# Design review: a minibinder for Ycf3

The target is photosystem I assembly protein Ycf3 from Synechococcus sp.

Target sequence: MPRSNRNDNFIDKSFTVMADLIVKLLPINARAKEAYVYYRDGLSAQNDGDYAEALENYEESLKLEENAIDRGETLKNIAIIYMSNGEEERALETYQKALDENPKQPSCLKNMGLIYEKRGRTAEEEGRRDDADGWFDQAANVWTQAVRLNPGGYLDIENWLKSTGRSNVDVYF

Starting binder sequence: MRDRLIRAIDRLSALYRRYSDGLTFEQLRLLDKAALQRLERILARGGEDGREIFRELRARRGDDDSPPFSDADFRFLKRKVRRRFPPD

However plausible they look, the structures and binding effects described here are computed predictions, not measurements.

## Helices 1 and 2 against the target's aromatic residues

Trial 1 substitutes L to W at binder position 28, and the predicted affinity moves sharply downward. In the starting design, this helix 2 leucine rests against target Y36. With tryptophan, the binder has no reliably modelled placement on the target. The large ring may be hard to fit beside Y36, although there are no new contacts to confirm this.

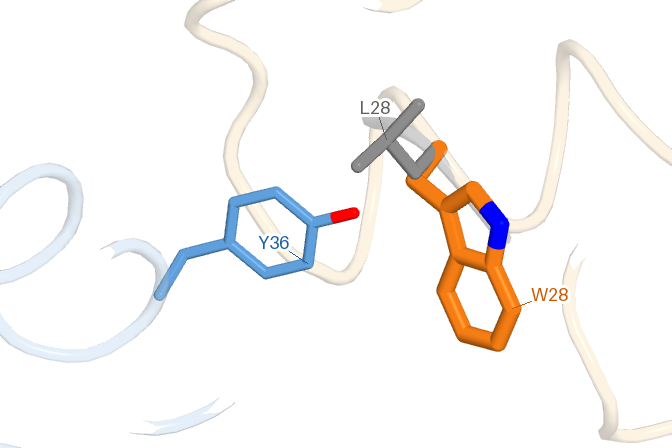
L to W at binder position 28 beside target Y36, with the old side chain in gray, the new one in orange and the target in blue. In every panel, a dashed line is a polar contact in that particular model; only those that persist from model to model count as bonds in the text.

Trial 2 makes L to W at position 31, and with this variant the binder is predicted to hold the target far more loosely. Binder L31, also in helix 2, sits against target F15, A19 and I22, whereas the variant gives no dependable complex. This nonpolar patch probably has room for a leucine but not for an indole ring.

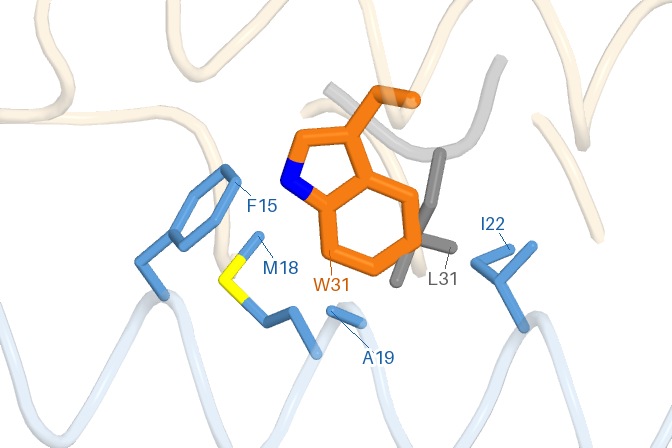
L to W at binder position 31, with target F15, M18, A19 and I22.

Trial 3 tries R to E at position 11, which is expected to leave the starting design roughly matched as a binder. On helix 1, R11 only grazes target D8, while the glutamate lies near the like charge of target D12. New contacts elsewhere, including a hydrogen bond from binder R4 to target S4, may offset the repulsion. The substitution is not kept.

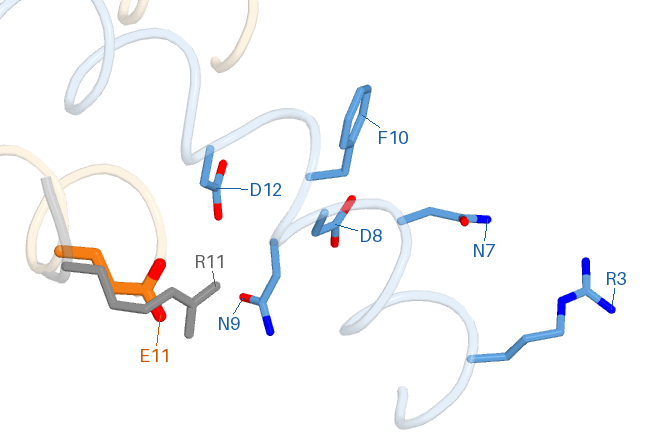
R to E at binder position 11, with nearby target residues including N7, D8 and D12.

Under trial 4, Y to V at position 16, computed affinity falls steeply. Binder Y16 in helix 1 makes only marginal contact with target F15, yet the valine variant cannot be placed with confidence. So light a contact does not explain the loss. One possibility is that the tyrosine supports the binder's own fold in a way that a short, branched side chain cannot.

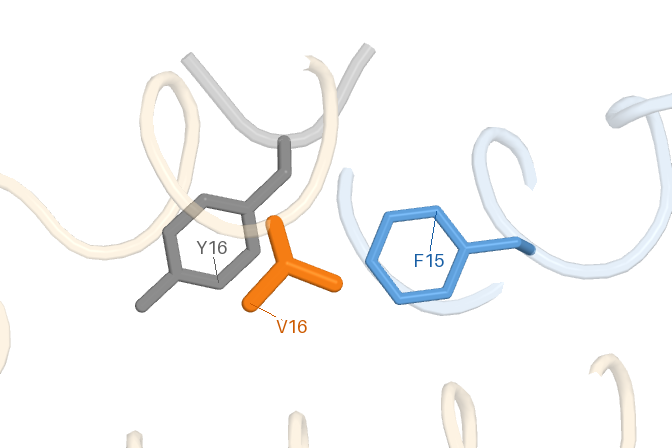
Y to V at binder position 16, beside target F15.

## The binder's loops and flanking helices

Trial 5 combines Y to M at position 16, L to Y at position 23 and D to V at position 63, and the modelled binding becomes much looser. Originally, binder Y16 brushes target F15, and loop residue L23 brushes target V23 and Y36. Binder D63, in a later loop, forms a salt bridge with target K110 and a hydrogen bond with target Y154. Valine can make neither, but with three changes and no trustworthy complex, the loss cannot be assigned to it.

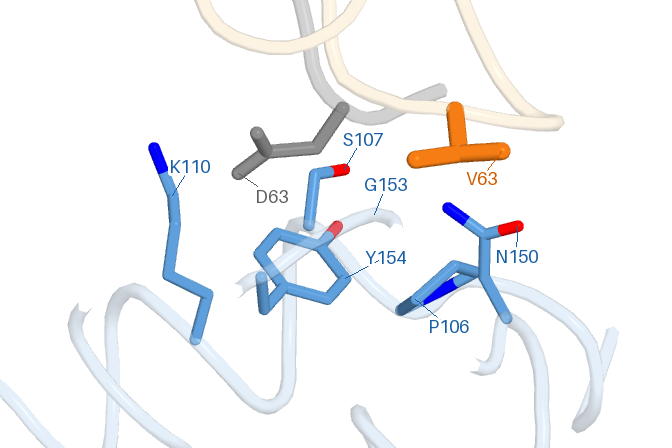
D to V at binder position 63, with target residues including S107, K110 and Y154.

Trial 6 brings together T to S at position 24, R to E at position 45 and S to L at position 66, leaving the starting design the far better binder in prediction. Binder T24 lies against target A32 and K33, R45 just reaches target N7, and S66 hydrogen bonds to target E73 and K76. No convincing arrangement emerges for the variant. Leucine seems poorly suited to those charged neighbours, though the other substitutions may contribute.

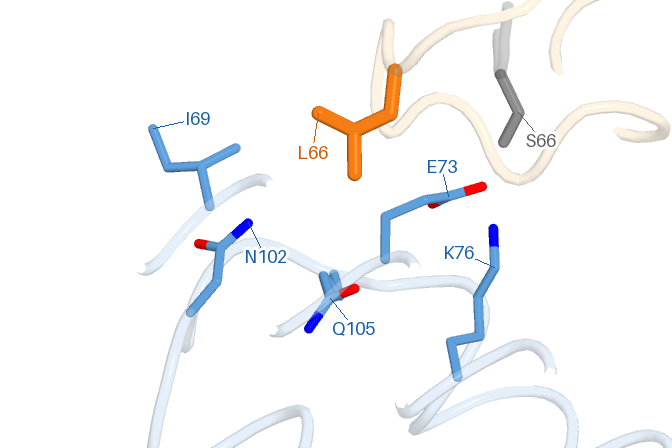
S to L at binder position 66, with target residues including I69, E73 and K76.

Trial 7 makes R to N at position 4, Q to I at position 27 and D to Q at position 63, and predicted affinity drops a long way. Binder R4 and D63 start with salt bridges to target D8 and K110, respectively. Binder Q27 touches target I22 and L26 and hydrogen bonds to the I22 backbone. The substitutions remove both charges and the amide at position 27, and the variant's placement is too uncertain to show which matters.

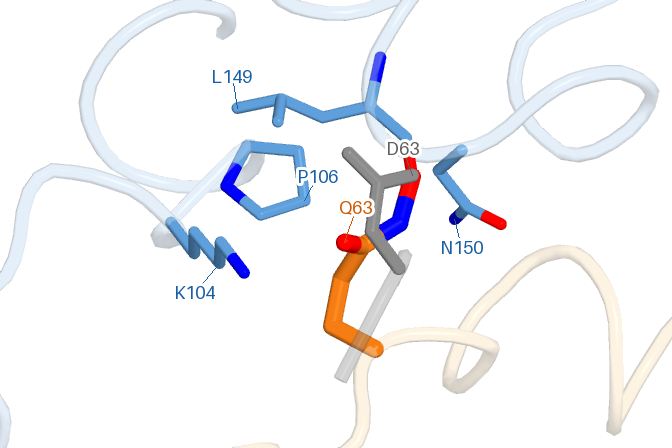
D to Q at binder position 63, with the old binder overlaid on the new pose near target K104, P106, L149 and N150.

Trial 8 combines L to Q at position 28, A to V at position 34 and D to E at position 65, and the binder is predicted to grip the target much more tightly. Binder Q28 keeps the leucine's contact with target Y36 and adds a hydrogen bond to it. V34 meets target F15 and M18 as alanine does, presumably with more nonpolar surface. Neither acid at loop position 65 has a steady target partner.

Helix 1 also gains contacts: R11 pairs with target D8, L15 meets target D12, and Y16 settles against target F15. No single substitution can take the credit, and all three carry forward in the best design so far.

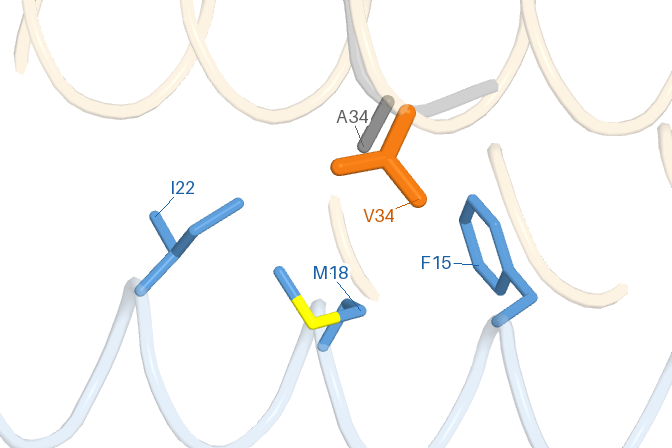
A to V at binder position 34, with target F15, M18 and I22.

## The start of helix 2 and the end of helix 1

If E to R at position 26 goes in, as in trial 9, the best design so far is about equalled in predicted binding. Binder E26 has no stable target contact at this stage, and arginine only skims target L26 and D70, which may be why reversing the charge matters so little. The hydrogen bond from binder Q28 to target Y36 also disappears without an evident net cost. E26 stays.

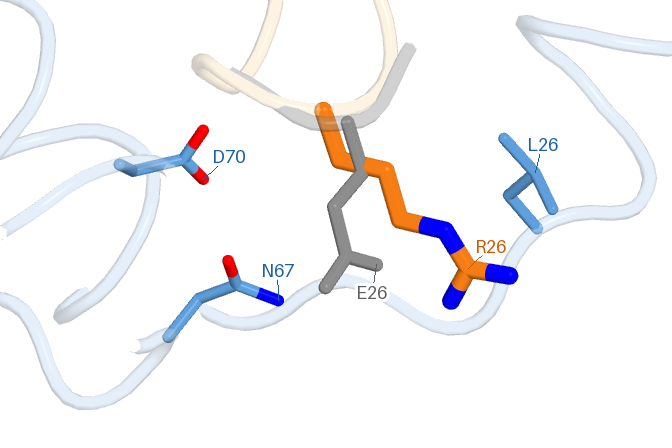
E to R at binder position 26, with target L26, N67 and D70.

Under trial 10, D to N at position 32, computed affinity edges upward. Neither residue holds a steady contact with the target. Elsewhere, binder F25 gains target A35 and E65 while leaving E73, and binder D64 loses contacts with target Q105 and S107. Removing a negative charge may help indirectly, but the contacts do not settle the cause of this slight gain. N32 joins the best design so far.

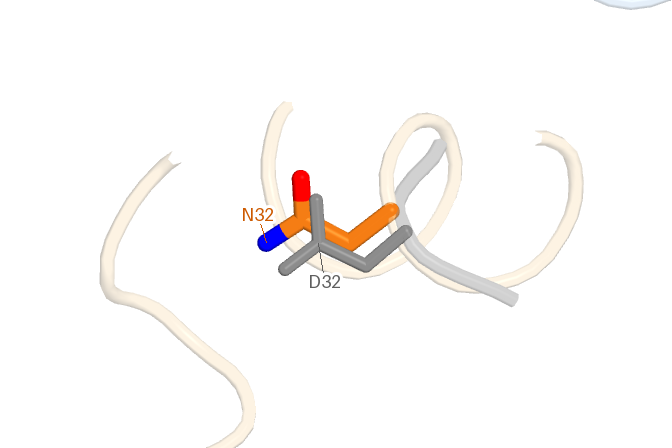
D to N at binder position 32, with no target residue near enough to be drawn.

Trial 11 makes Q to I at position 28, after which the binder is expected to bind more loosely. Both side chains lie against target Y36, and the glutamine's hydrogen bond is already absent from the current model, so its loss cannot be the explanation. A flexible polar residue may simply suit this site better than a branched hydrophobic one. Q28 stays.

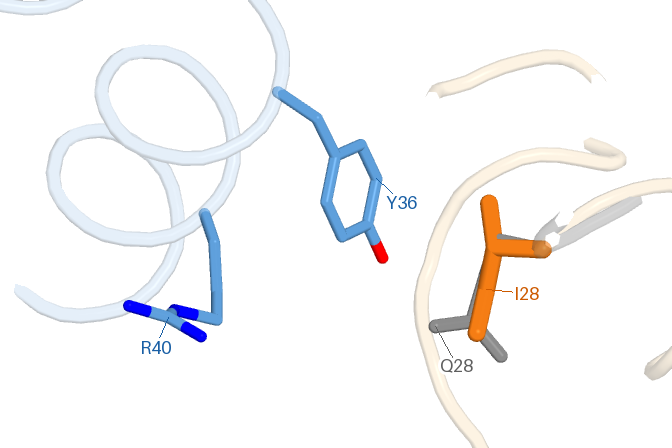
Q to I at binder position 28, with target Y36 and R40.

Trial 12 tries Y to Q at position 19, and the best design so far remains much the stronger predicted binder. At the end of helix 1, Y19 spans target T16, A19 and D20 and hydrogen bonds to D20. Glutamine touches target F15 and A19 without making that bond, and binder Q27 loses its bond to the backbone of target I22. The tyrosine's combination of a broad ring and a far-reaching hydroxyl appears to matter.

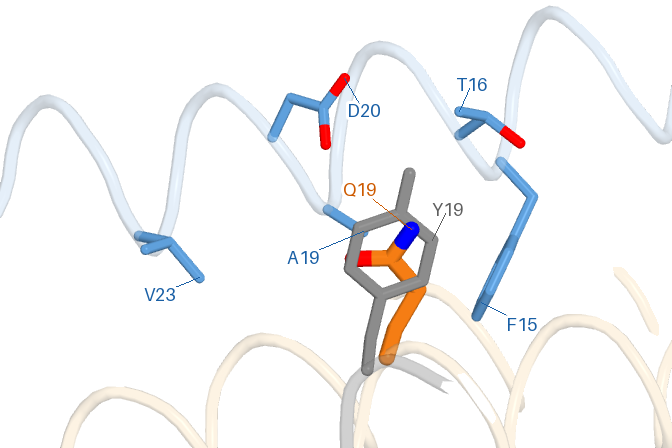
Y to Q at binder position 19, with target F15, T16, A19, D20 and V23.

## The position 63 loop and the contact face of helix 2

Under trial 13, D to F at position 63, modelled affinity declines sharply. In the best design so far, D63 sits against target Q105 and P106 and hydrogen bonds to both the backbone and side chain of target S107. Phenylalanine keeps P106 and reaches target L149 and N150, but cannot make those bonds. The added ring seems a poor exchange for a small polar anchor.

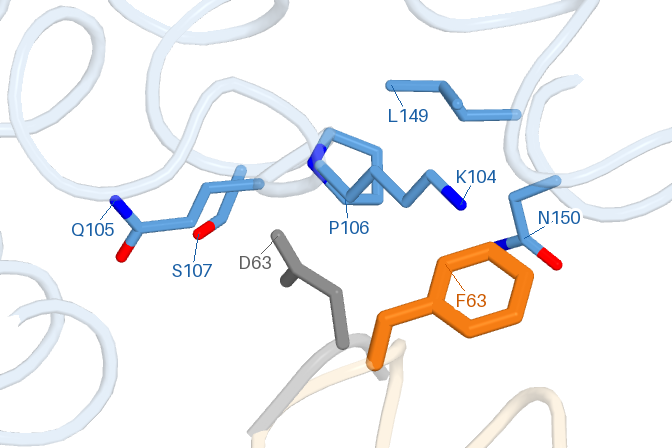
D to F at binder position 63, with target residues including P106, S107, L149 and N150.

Trial 14 substitutes Q to W at position 28, and the predicted hold on the target loosens. Tryptophan contacts target Y36 just as glutamine does, but binder R11 loses its salt bridge to target D8, and binder Y19 loses packing against target D20. A new salt bridge from binder D21 to target R40 apparently does not compensate. Together with trial 1, this suggests that bulk here disturbs the wider interface.

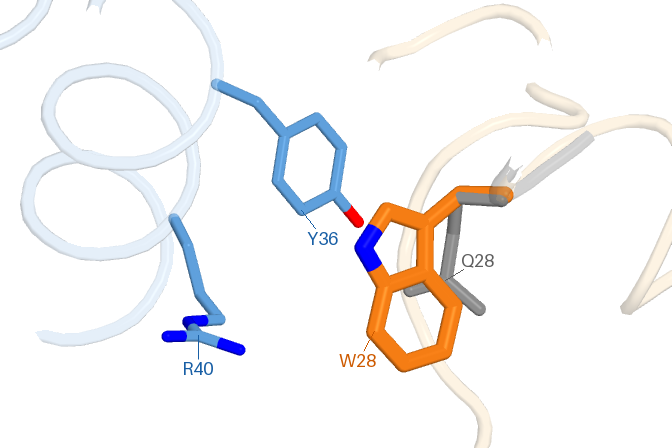
Q to W at binder position 28, with target Y36 and R40.

Trial 15 combines T to S at position 24, R to Q at position 38 and D to P at position 71, leaving the best design so far well ahead in computed binding. Serine keeps target A32 but loses the threonine's contact with target K33. Glutamine keeps target I11 and F15 but gives up the arginine's packing and hydrogen bond with target S14. Position 71 has no steady target contact either way, though proline could disturb helix 4. These effects cannot be separated.

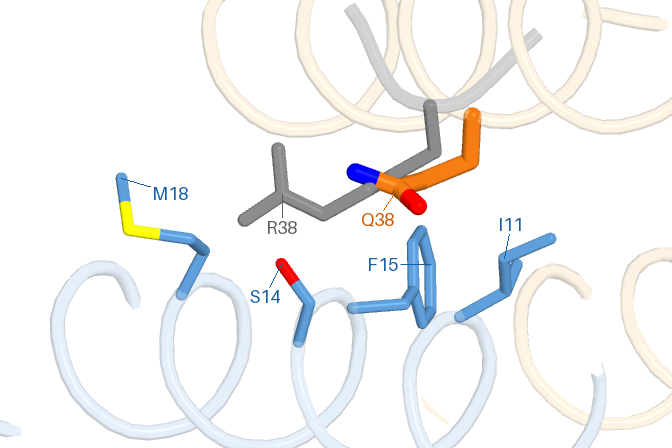
R to Q at binder position 38, with target I11, S14, F15 and M18.

Under trial 16, F to R at position 25, expected affinity moves far downward. Binder F25 nestles among target A35, Y36, Y39, E65 and D70. Arginine retains Y36, Y39 and D70 and forms salt bridges with target D70 and E73, but loses A35 and E65. The bridge from binder D64 to target K76 also goes. Despite its acidic rim, this site appears to reward aromatic packing over charge pairing.

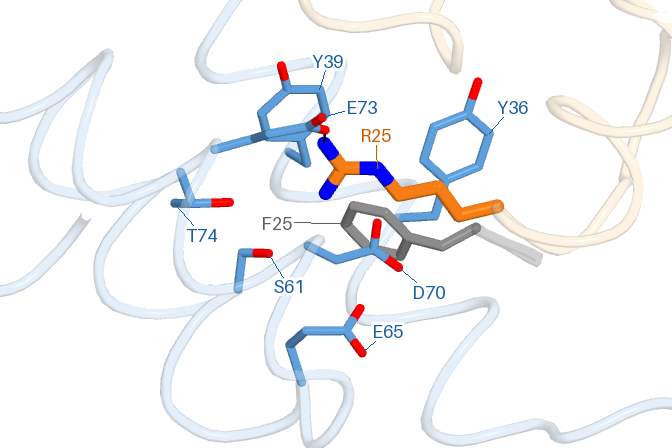
F to R at binder position 25, with target residues including Y36, Y39, E65, D70 and E73.

## Nonpolar contacts at target F15, L43 and I11

Trial 17 makes L to F at position 12, and the binder is predicted to bind much as before. Either helix 1 side chain rests on target F15, so the ring finds no additional partner. Binder R38 gains a salt bridge to target D12, while binder R11 loses its bridges to target D8 and D12. The substitution is not carried forward.

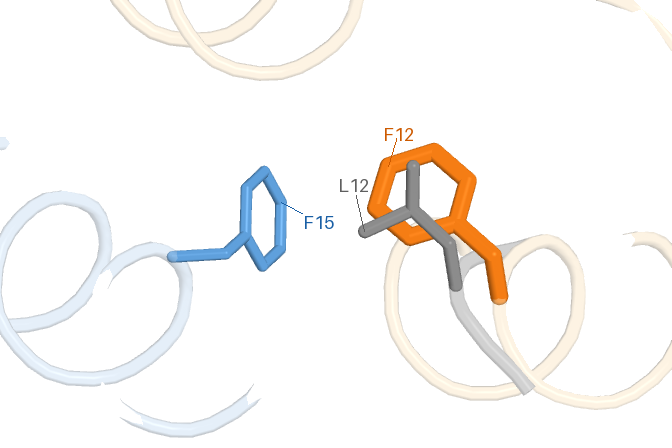
L to F at binder position 12, beside target F15.

Trial 18 tries P to F at position 67, which roughly ties the best design so far in modelled binding. Both residues contact target L43 from the loop. Binder P68 gains contact with target R40, but binder E65 loses a backbone hydrogen bond to target E73, and binder S66 leaves target Y39. The gains and losses may cancel, and P67 stays.

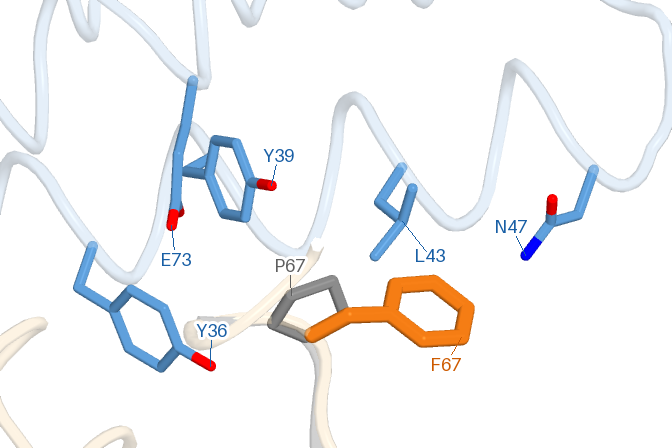
P to F at binder position 67, with target residues including Y39, L43 and E73.

Under trial 19, R to M at position 41, predicted affinity moves upward. In helix 2, R41 contacts only target I11, whereas methionine reaches both F10 and I11. A flexible, uncharged side chain plausibly suits this nonpolar pair better, even though binder R11 loses some packing against target D12. M41 is kept.

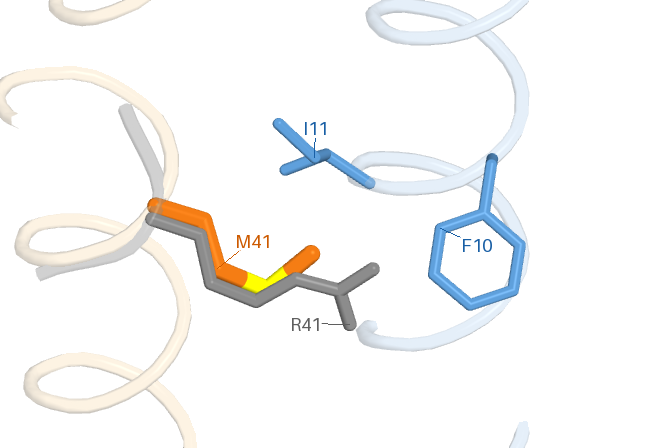
R to M at binder position 41, with target F10 and I11.

## The whole interface

The best design overall comes from trial 19. It carries L to Q at position 28, D to N at position 32, A to V at position 34, R to M at position 41 and D to E at position 65. Its interface is modelled with confidence, and it is predicted to bind far better than the starting design.

Final binder sequence: MRDRLIRAIDRLSALYRRYSDGLTFEQQRLLNKVALQRLEMILARGGEDGREIFRELRARRGDDESPPFSDADFRFLKRKVRRRFPPD

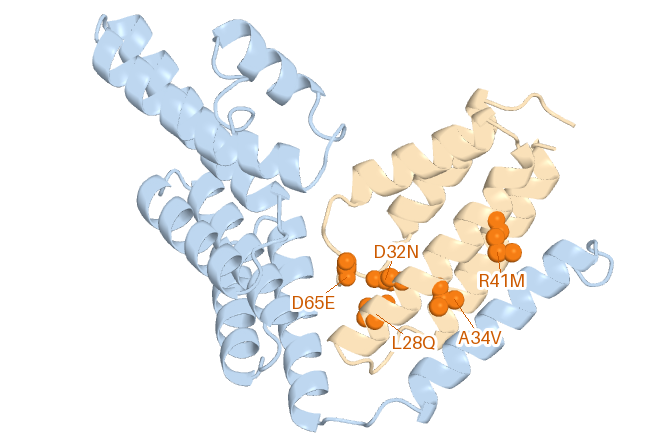
The final complex, with the target in pale blue, the binder in pale orange and the side chains that differ from the start as orange spheres.

The predictions favor nonpolar side chains of moderate size along target F10, I11, F15, M18, A19 and I22, supplied by binder L12, L15, L30, L31, V34 and M41. They favor aromatic residues at binder positions 16, 19 and 25, with Y19 bonding to target D20 and F25 seated against target Y36 and Y39. Glutamine is the preferred residue at position 28, although its advantage over leucine, like that of V34 over alanine, is seen only in combination.

Among polar contacts, the predictions favor a small hydrogen bond acceptor at binder position 63, facing target S107. Binder T24, Q27, R38 and S66 are also worth retaining, on the weaker evidence of combined substitutions. The changes to avoid are tryptophan at 28 or 31, isoleucine at 28, valine at 16, glutamine at 19, arginine at 25 and phenylalanine at 63. Extra bulk at 12 or 67 brings no predicted benefit: in these models, the target rewards a side chain that fits its patch and leaves the neighbouring contacts in place.